# Editing a nanobody against an actinomycete carrier domain

The target was a carrier domain-containing protein from Actinomycetes, possibly one domain of a larger protein. Its binding site was a mostly helical surface combining hydrophobic and acidic residues.

Target sequence: MTFSPNQRAAGQLRPWLQDRVADFTDRDPATIDTAAPLADLGLDSVYALALCGEIEDHLGVSLEPTIVWDHPTIDALTEYLCGLPVEAGT

Starting nanobody: EVQLLESGGGLVQPGGSLRLSCAASGFTFKILLESWVRQAPGKGPEWVSGILGKGGRLYYADSVKGRFTISRDNSKNTLYLQMNSLRAEDTAVYYCAKVVRISERRFKQYRGQGTLVTVSS

Predicted structure:
Amino acid sequence: MTFSPNQRAAGQLRPWLQDRVADFTDRDPATIDTAAPLADLGLDSVYALALCGEIEDHLGVSLEPTIVWDHPTIDALTEYLCGLPVEAGT
Amino acid sequence: EVQLLESGGGLVQPGGSLRLSCAASGFTFKILLESWVRQAPGKGPEWVSGILGKGGRLYYADSVKGRFTISRDNSKNTLYLQMNSLRAEDTAVYYCAKVVRISERRFKQYRGQGTLVTVSS
């Protein structure tokens, strides 16, 4: 499966991540502060790993689970993911 | 009733090996993540390894890569962690943890009681 560049645009990816974090933390997506550390939103290390798997499935890429610790906010994670190579060559 | 039961912990010298088991019962929902988490005395929980999704993608923390192997025996409904080349810093209570989807937008995490691994000369 390949993804279009628009699926990685910040305007598409940030709301998608908000929805996923809201689902894992049982919160309204509108209340999620995208600049807050994921741990402060209630996302523990086990749920963070599950989130990494959801991102891999969504984007069709392989990721190190350390990305959720290295980029510990939705904003930072969005920026990192937007910078990844398109799947066709990697 | 969902239950997770870890076993296989014990006292071992540095360089030794142990195999942990996590027997699961009562799961009626799709499991999204099967994982091992450890907690050393006086420290917060640290993830160790996981099996993610239907494809069984394996994850390991950098601190255990090459030494630990996670596996699953679906016929016994049991998750394993083979730990080789053990070090003093691996001393911790090891928990198995599973994430399930209980509905379209709801998830739940289950964790066992833990099994103690002590690595000491």

All structures and binding effects here were predicted from computer models, not measured. Numbering runs sequentially along each chain rather than following an antibody scheme. Each round edited the current lead, initially the starting nanobody.

## Round 1: K30E/I102T

Neither K30 in CDR1 nor I102 in CDR3 touched the target consistently. In the presence of K30E/I102T, predicted binding appeared unaffected, so the starting design stayed. Neither replacement made steady contact, which probably explains why even a charge reversal was tolerated.

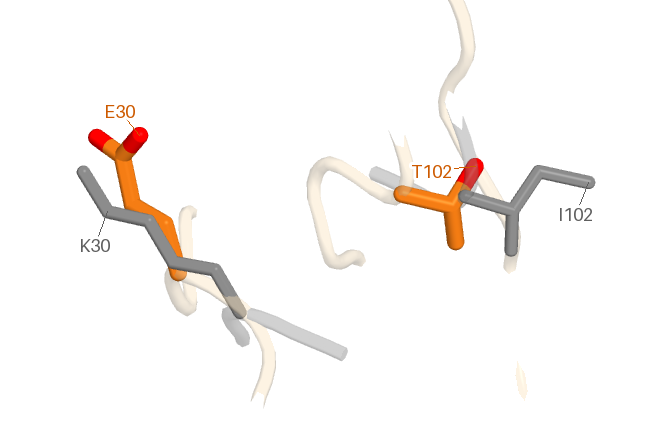
K30E/I102T, with old side chains gray and new ones orange; target residues, blue in close-ups, are too distant to appear here. Dashes in these pictures mark polar contacts in a single prediction; some don't hold up in repeat predictions, and the text doesn't count them.

## Round 2: L52F/R57Y/Y59N

In CDR2, L52 rested on target G53, R57 bonded with target E56 and S62, and Y59 contacted target E56 and P65. As far as binding went, L52F/R57Y/Y59N was predicted to be detrimental and was dropped. No reliable binding mode emerged. Losing the R57 salt bridge or the Y59 ring may have hurt, but the edits were not separated.

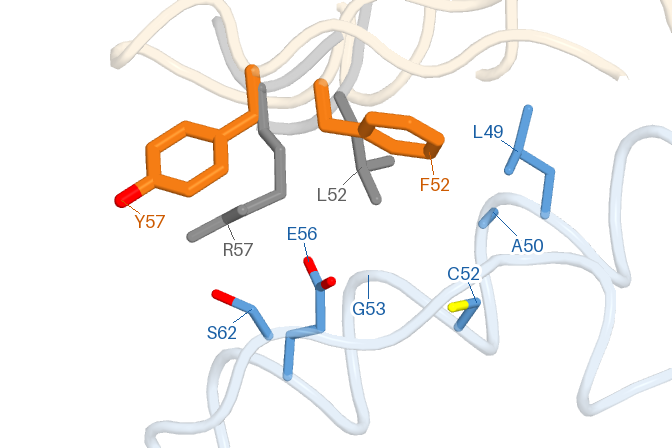
L52F and R57Y overlaid on the earlier pose, beside target L49, A50, G53, E56 and S62.

## Round 3: I102T/E104P

Both CDR3 residues lacked stable target contacts. The sequence containing I102T/E104P bound with unchanged tightness in the prediction and was not kept. Binder R57 gained packing against target S62, but neither new residue engaged, suggesting that these loop positions contributed little directly.

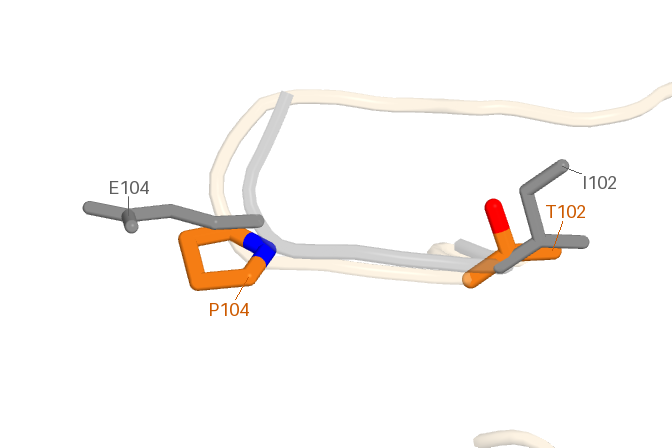
I102T/E104P, with no target residue near enough to draw.

## Round 4: F107M

F107 in CDR3 lay against target D23 and F24. With F107M applied, binding was expected to strengthen, and this became the current lead.

M107 kept both contacts and added a backbone-to-backbone hydrogen bond with D23. Binder L33 reached target A50 and binder V99 reached target F24, although binder R101 approached the like-charged target R20. Flexible methionine may have let the loop settle better than the rigid ring had.

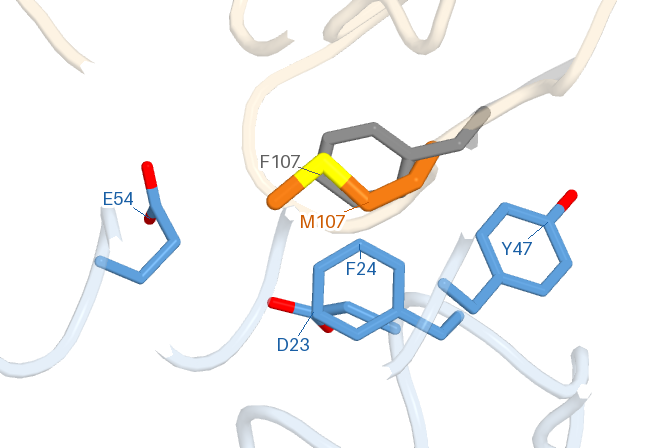
F107M beside target D23, F24, Y47 and E54.

## Round 5: L33A/Y59W/Q109W

L33 in CDR1 covered target V46, L49 and A50, while Y59 touched target P65 and T66. Q109 in CDR3 hydrogen-bonded to target D44 and Y47 and packed against V46 and Y47. With these edits present, predicted binding appeared greatly diminished, and they were discarded.

The variant could not be placed reliably. Alanine may have left a hydrophobic gap, while the tryptophans added bulk and removed glutamine's polar amide.

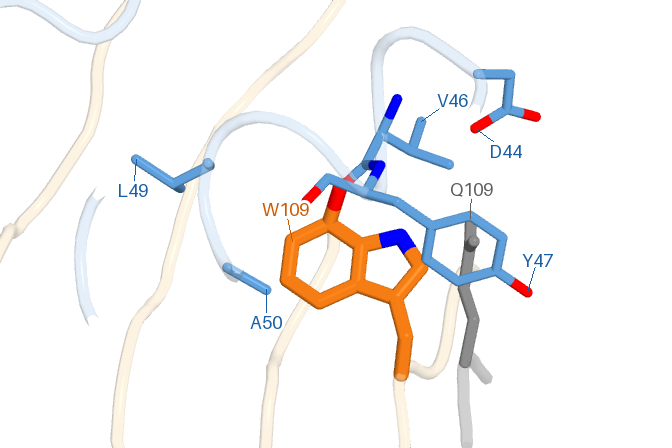
Q109W among target D44, V46, Y47, L49 and A50.

## Round 6: L32K/V99Y

L32 in CDR1 touched target E54, and V99 in CDR3 nestled against target F24, Y47 and A50. For predicted binding, L32K/V99Y was strongly detrimental, so the current lead stood. No convincing complex formed in the model. Tyrosine was plausibly too large for valine's space, although the lysine could also have contributed.

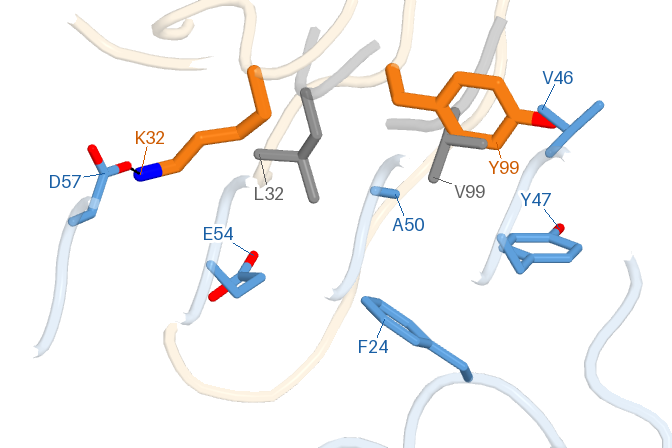
L32K/V99Y with target F24, V46, Y47, A50, E54 and D57.

## Round 7: R106N

R106 in CDR3 formed a salt bridge with target D26. The sequence containing R106N was predicted to bind more loosely and was set aside.

N106 had no lasting contact. Binder M107 also lost its hold on target D23, and binder V99 lost target F24, although binder Y59 gained target L49. The charge pair probably helped position the surrounding loop, which a shorter, neutral side chain could not do.

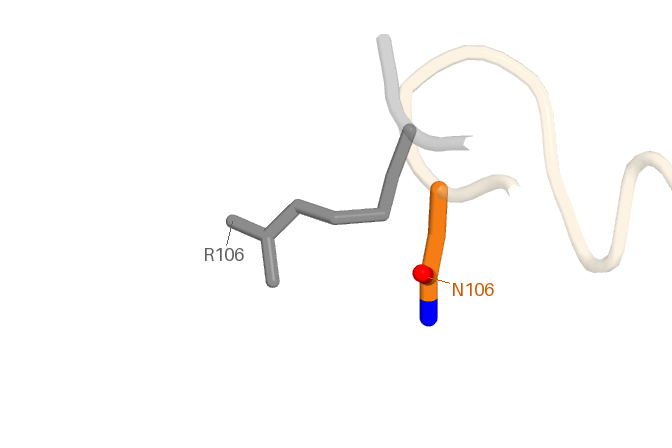
R106N, with the earlier binder overlaid on the new pose and no target residue close enough to show.

## Round 8: L32V/L52F/R57Y

L32 touched target E54, and L52 now lay against target L49 and P65. R57 paired with target E56 and hydrogen-bonded to the backbone of target L63. With all three edits applied, binding was expected to weaken sharply, and none was kept.

The model gave no trustworthy arrangement. As in round 2, tyrosine could not replace arginine's charge, one possible cause among the changes.

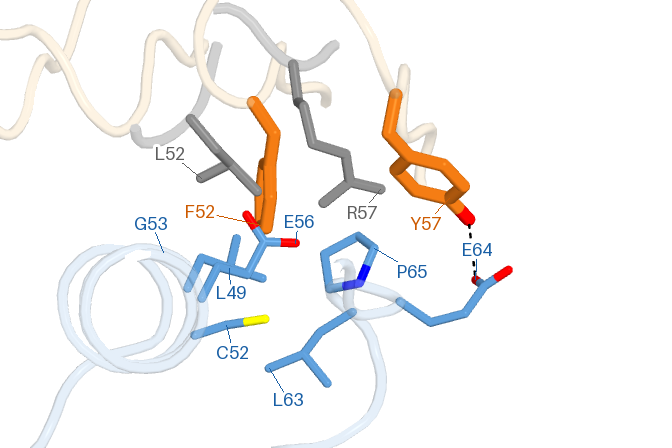
L52F and R57Y near target L49, G53, E56, L63 and P65.

## Round 9: E104P/M107R

E104 only grazed target D23, while M107 packed against target D23 and F24 and bonded to the D23 backbone. In the presence of E104P/M107R, predicted binding appeared enhanced, and both edits joined the current lead.

R107 preserved methionine's contacts and added salt bridges to target D23 and E54, despite lying near the positive target R20. Binder R101 gave up those same bridges and its proximity to R20, while P104 merely brushed R20 and D23. Arginine's flexible stem and charged tip seemed suited to this spot, though its effect was not isolated from the proline's.

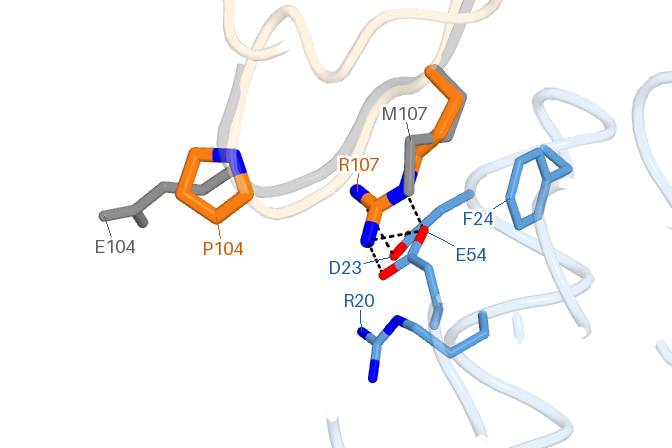
E104P/M107R beside target R20, D23, F24 and E54.

## Round 10: I102V

I102 still had no regular partner on the target. As far as predicted binding went, I102V was neutral, and the current lead was retained. Valine found no partner either, so trimming one carbon here probably changed little.

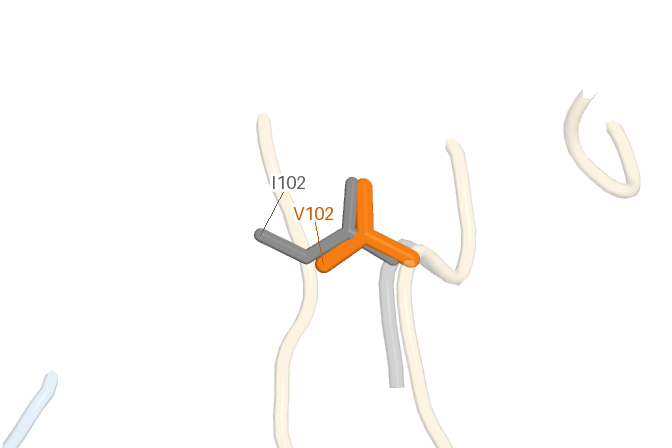
I102V, with no target residue within drawing range.

## Round 11: Y59F/R105Y

Y59 hydrogen-bonded to target E56 and the L63 backbone and leaned on P65. R105 in CDR3 scarcely reached target D23. The sequence containing Y59F/R105Y was computed to bind about as tightly and was not adopted.

F59 lost the hydrogen bonds but packed against target L49 and P65, while Y105 remained peripheral. This suggested that the ring at 59 mattered more than its hydroxyl.

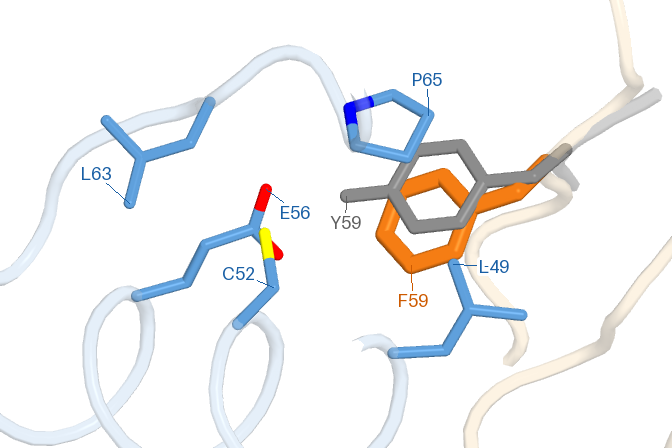
Y59F with target L49, C52, E56, L63 and P65.

## Round 12: L33V/R57Y/R105F

L33 sat on target V46, L49 and A50, R57 held target E56 and L63, and R105 skimmed target D23. Once these edits were applied, binding was expected to weaken greatly, so they were rejected.

No dependable pose was found. Since position 105 had just tolerated an aromatic residue, shortening L33 or removing the R57 charge seemed the likelier cause.

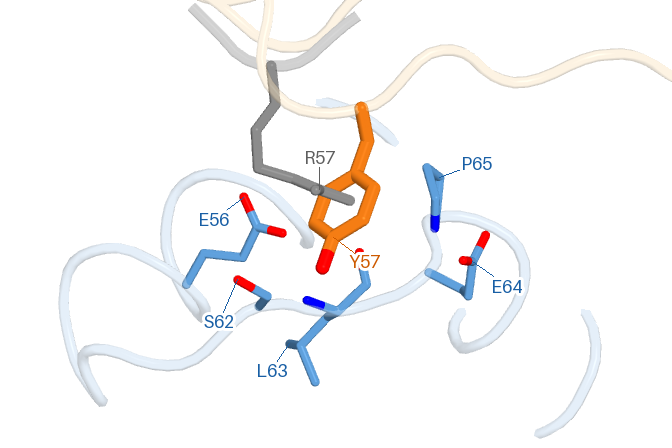
R57Y near target E56, S62, L63, E64 and P65.

## Round 13: V99I

V99 fitted against target Y47 and A50. In the presence of V99I, predicted binding appeared severely diminished, and valine stayed. The variant's position was too uncertain to assign contacts. Such a large effect from one extra carbon suggested a tightly confined space.

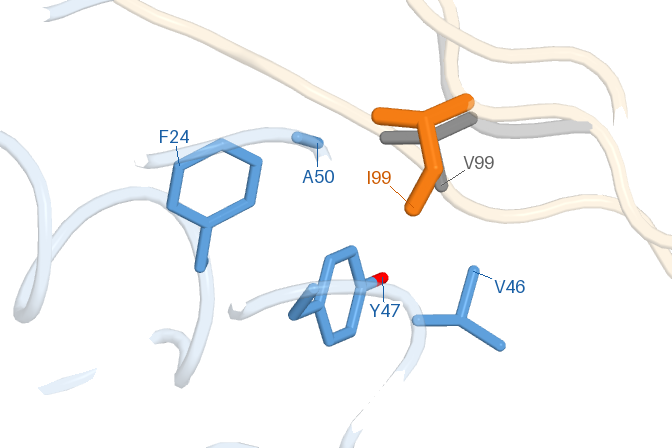
V99I among target F24, V46, Y47 and A50.

## Round 14: L52F/K54P/I102V

L52 touched target G53, its CDR2 neighbour K54 grazed target D57, and I102 had no steady contact. For binding, L52F/K54P/I102V was predicted to be beneficial, and it became the current lead.

F52 spread across target A50, G53 and E54, while P54 and V102 made no persistent contacts. Binder Y59 gained packing against target E56, and binder R57 lost its bond to target L63. Framework K65 paired with target E64, although the like-charged binder D62 also came close.

Glycine leaves a flat patch on a helix, which the ring may have covered better than leucine. L52F had accompanied losses in rounds 2 and 8, but both also included R57Y. Proline may have helped shape the loop too, so no edit earned sole credit.

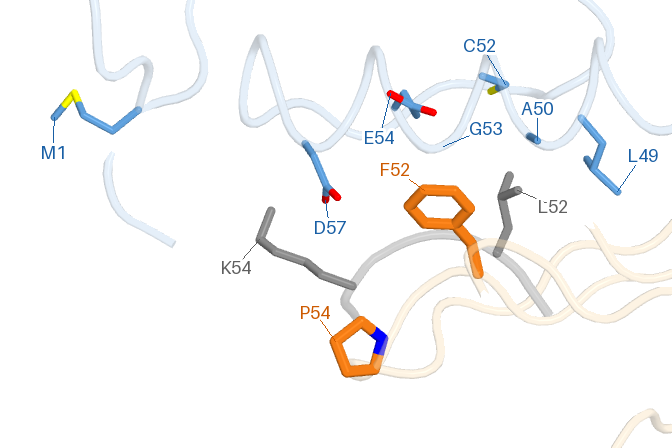
L52F and K54P beside target L49, A50, G53, E54 and D57.

## Round 15: V100A/R107F

V100 in CDR3 had no stable contact, whereas R107 bridged to target D23 and E54 and packed against D23 and F24. The sequence containing V100A/R107F bound more loosely in the prediction and was dropped.

F107 kept the packing and backbone bond but lost both salt bridges, and A100 stayed unengaged. Binder V99 lost target A50, binder L32 gained target F24 and E54, and binder R101 neared target R20. The missing charge was the likeliest explanation, although V100A was not tested alone.

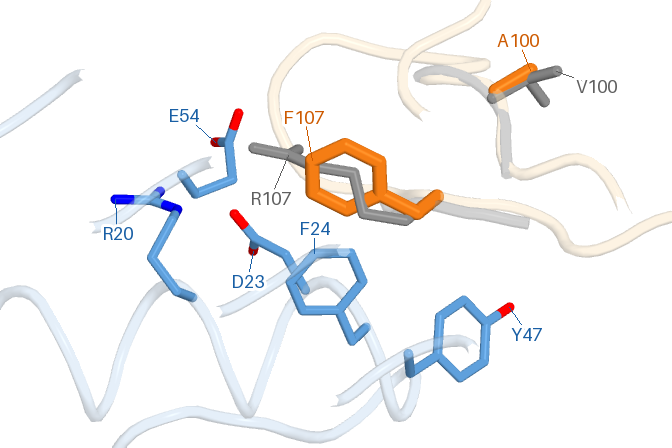
V100A/R107F with target R20, D23, F24, Y47 and E54.

## Round 16: V99I

V99 again rested on target Y47 and A50, now in a nanobody with a revised CDR2. When V99I was applied, binding was expected to weaken, leaving the current lead unchanged.

I99 touched target V46 and Y47 but no longer A50. Binder L32 gained target F24 and E54, and binder R105 paired with target D19, apparently without compensating. The larger side chain probably disturbed a close fit.

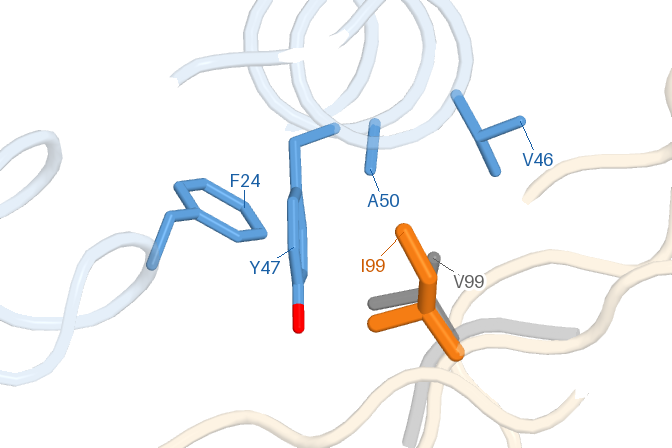
V99I beside target F24, V46, Y47 and A50.

## The resulting design: L52F/K54P/I102V/E104P/F107R

The best design came from round 14 and included the changes from round 9, where arginine replaced the methionine of round 4. It was predicted to bind far better than the start, with a confidently modelled interface.

Final sequence: EVQLLESGGGLVQPGGSLRLSCAASGFTFKILLESWVRQAPGKGPEWVSGIFGPGGRLYYADSVKGRFTISRDNSKNTLYLQMNSLRAEDTAVYYCAKVVRVSPRRRKQYRGQGTLVTVSS

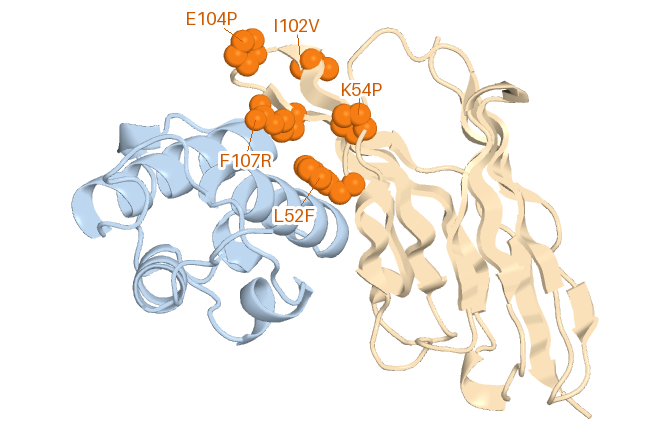
The whole final complex, with the target pale blue, the binder pale orange and side chains differing from the start as orange spheres.

## What this target wants from a binder

The predictions favored close hydrophobic packing over target V46, Y47, L49 and A50, supplied by binder L33, A97 and V99. Framework W47 extended that packing to target P65 and W69, and binder Q109 added hydrogen bonds to target D44 and Y47. W47 and A97 were never varied, and L33 and Q109 changed only alongside other edits. In CDR2, the best design used phenylalanine at 52 over target G53, while either tyrosine or phenylalanine appeared acceptable at 59.

Around that core, the predictions favored positive binder residues facing the target's acids: R57 with E56 and D57, K65 with E64, R106 with D26, and R107 with D23 and E54. Binder positions 30, 102, 104 and 105 tolerated the substitutions tried.

The predictions argued most directly against enlarging V99 or replacing R106 with asparagine. Combined edits also suggested avoiding a shorter side chain at 33 or an aromatic ring in place of arginine at 57 or 107.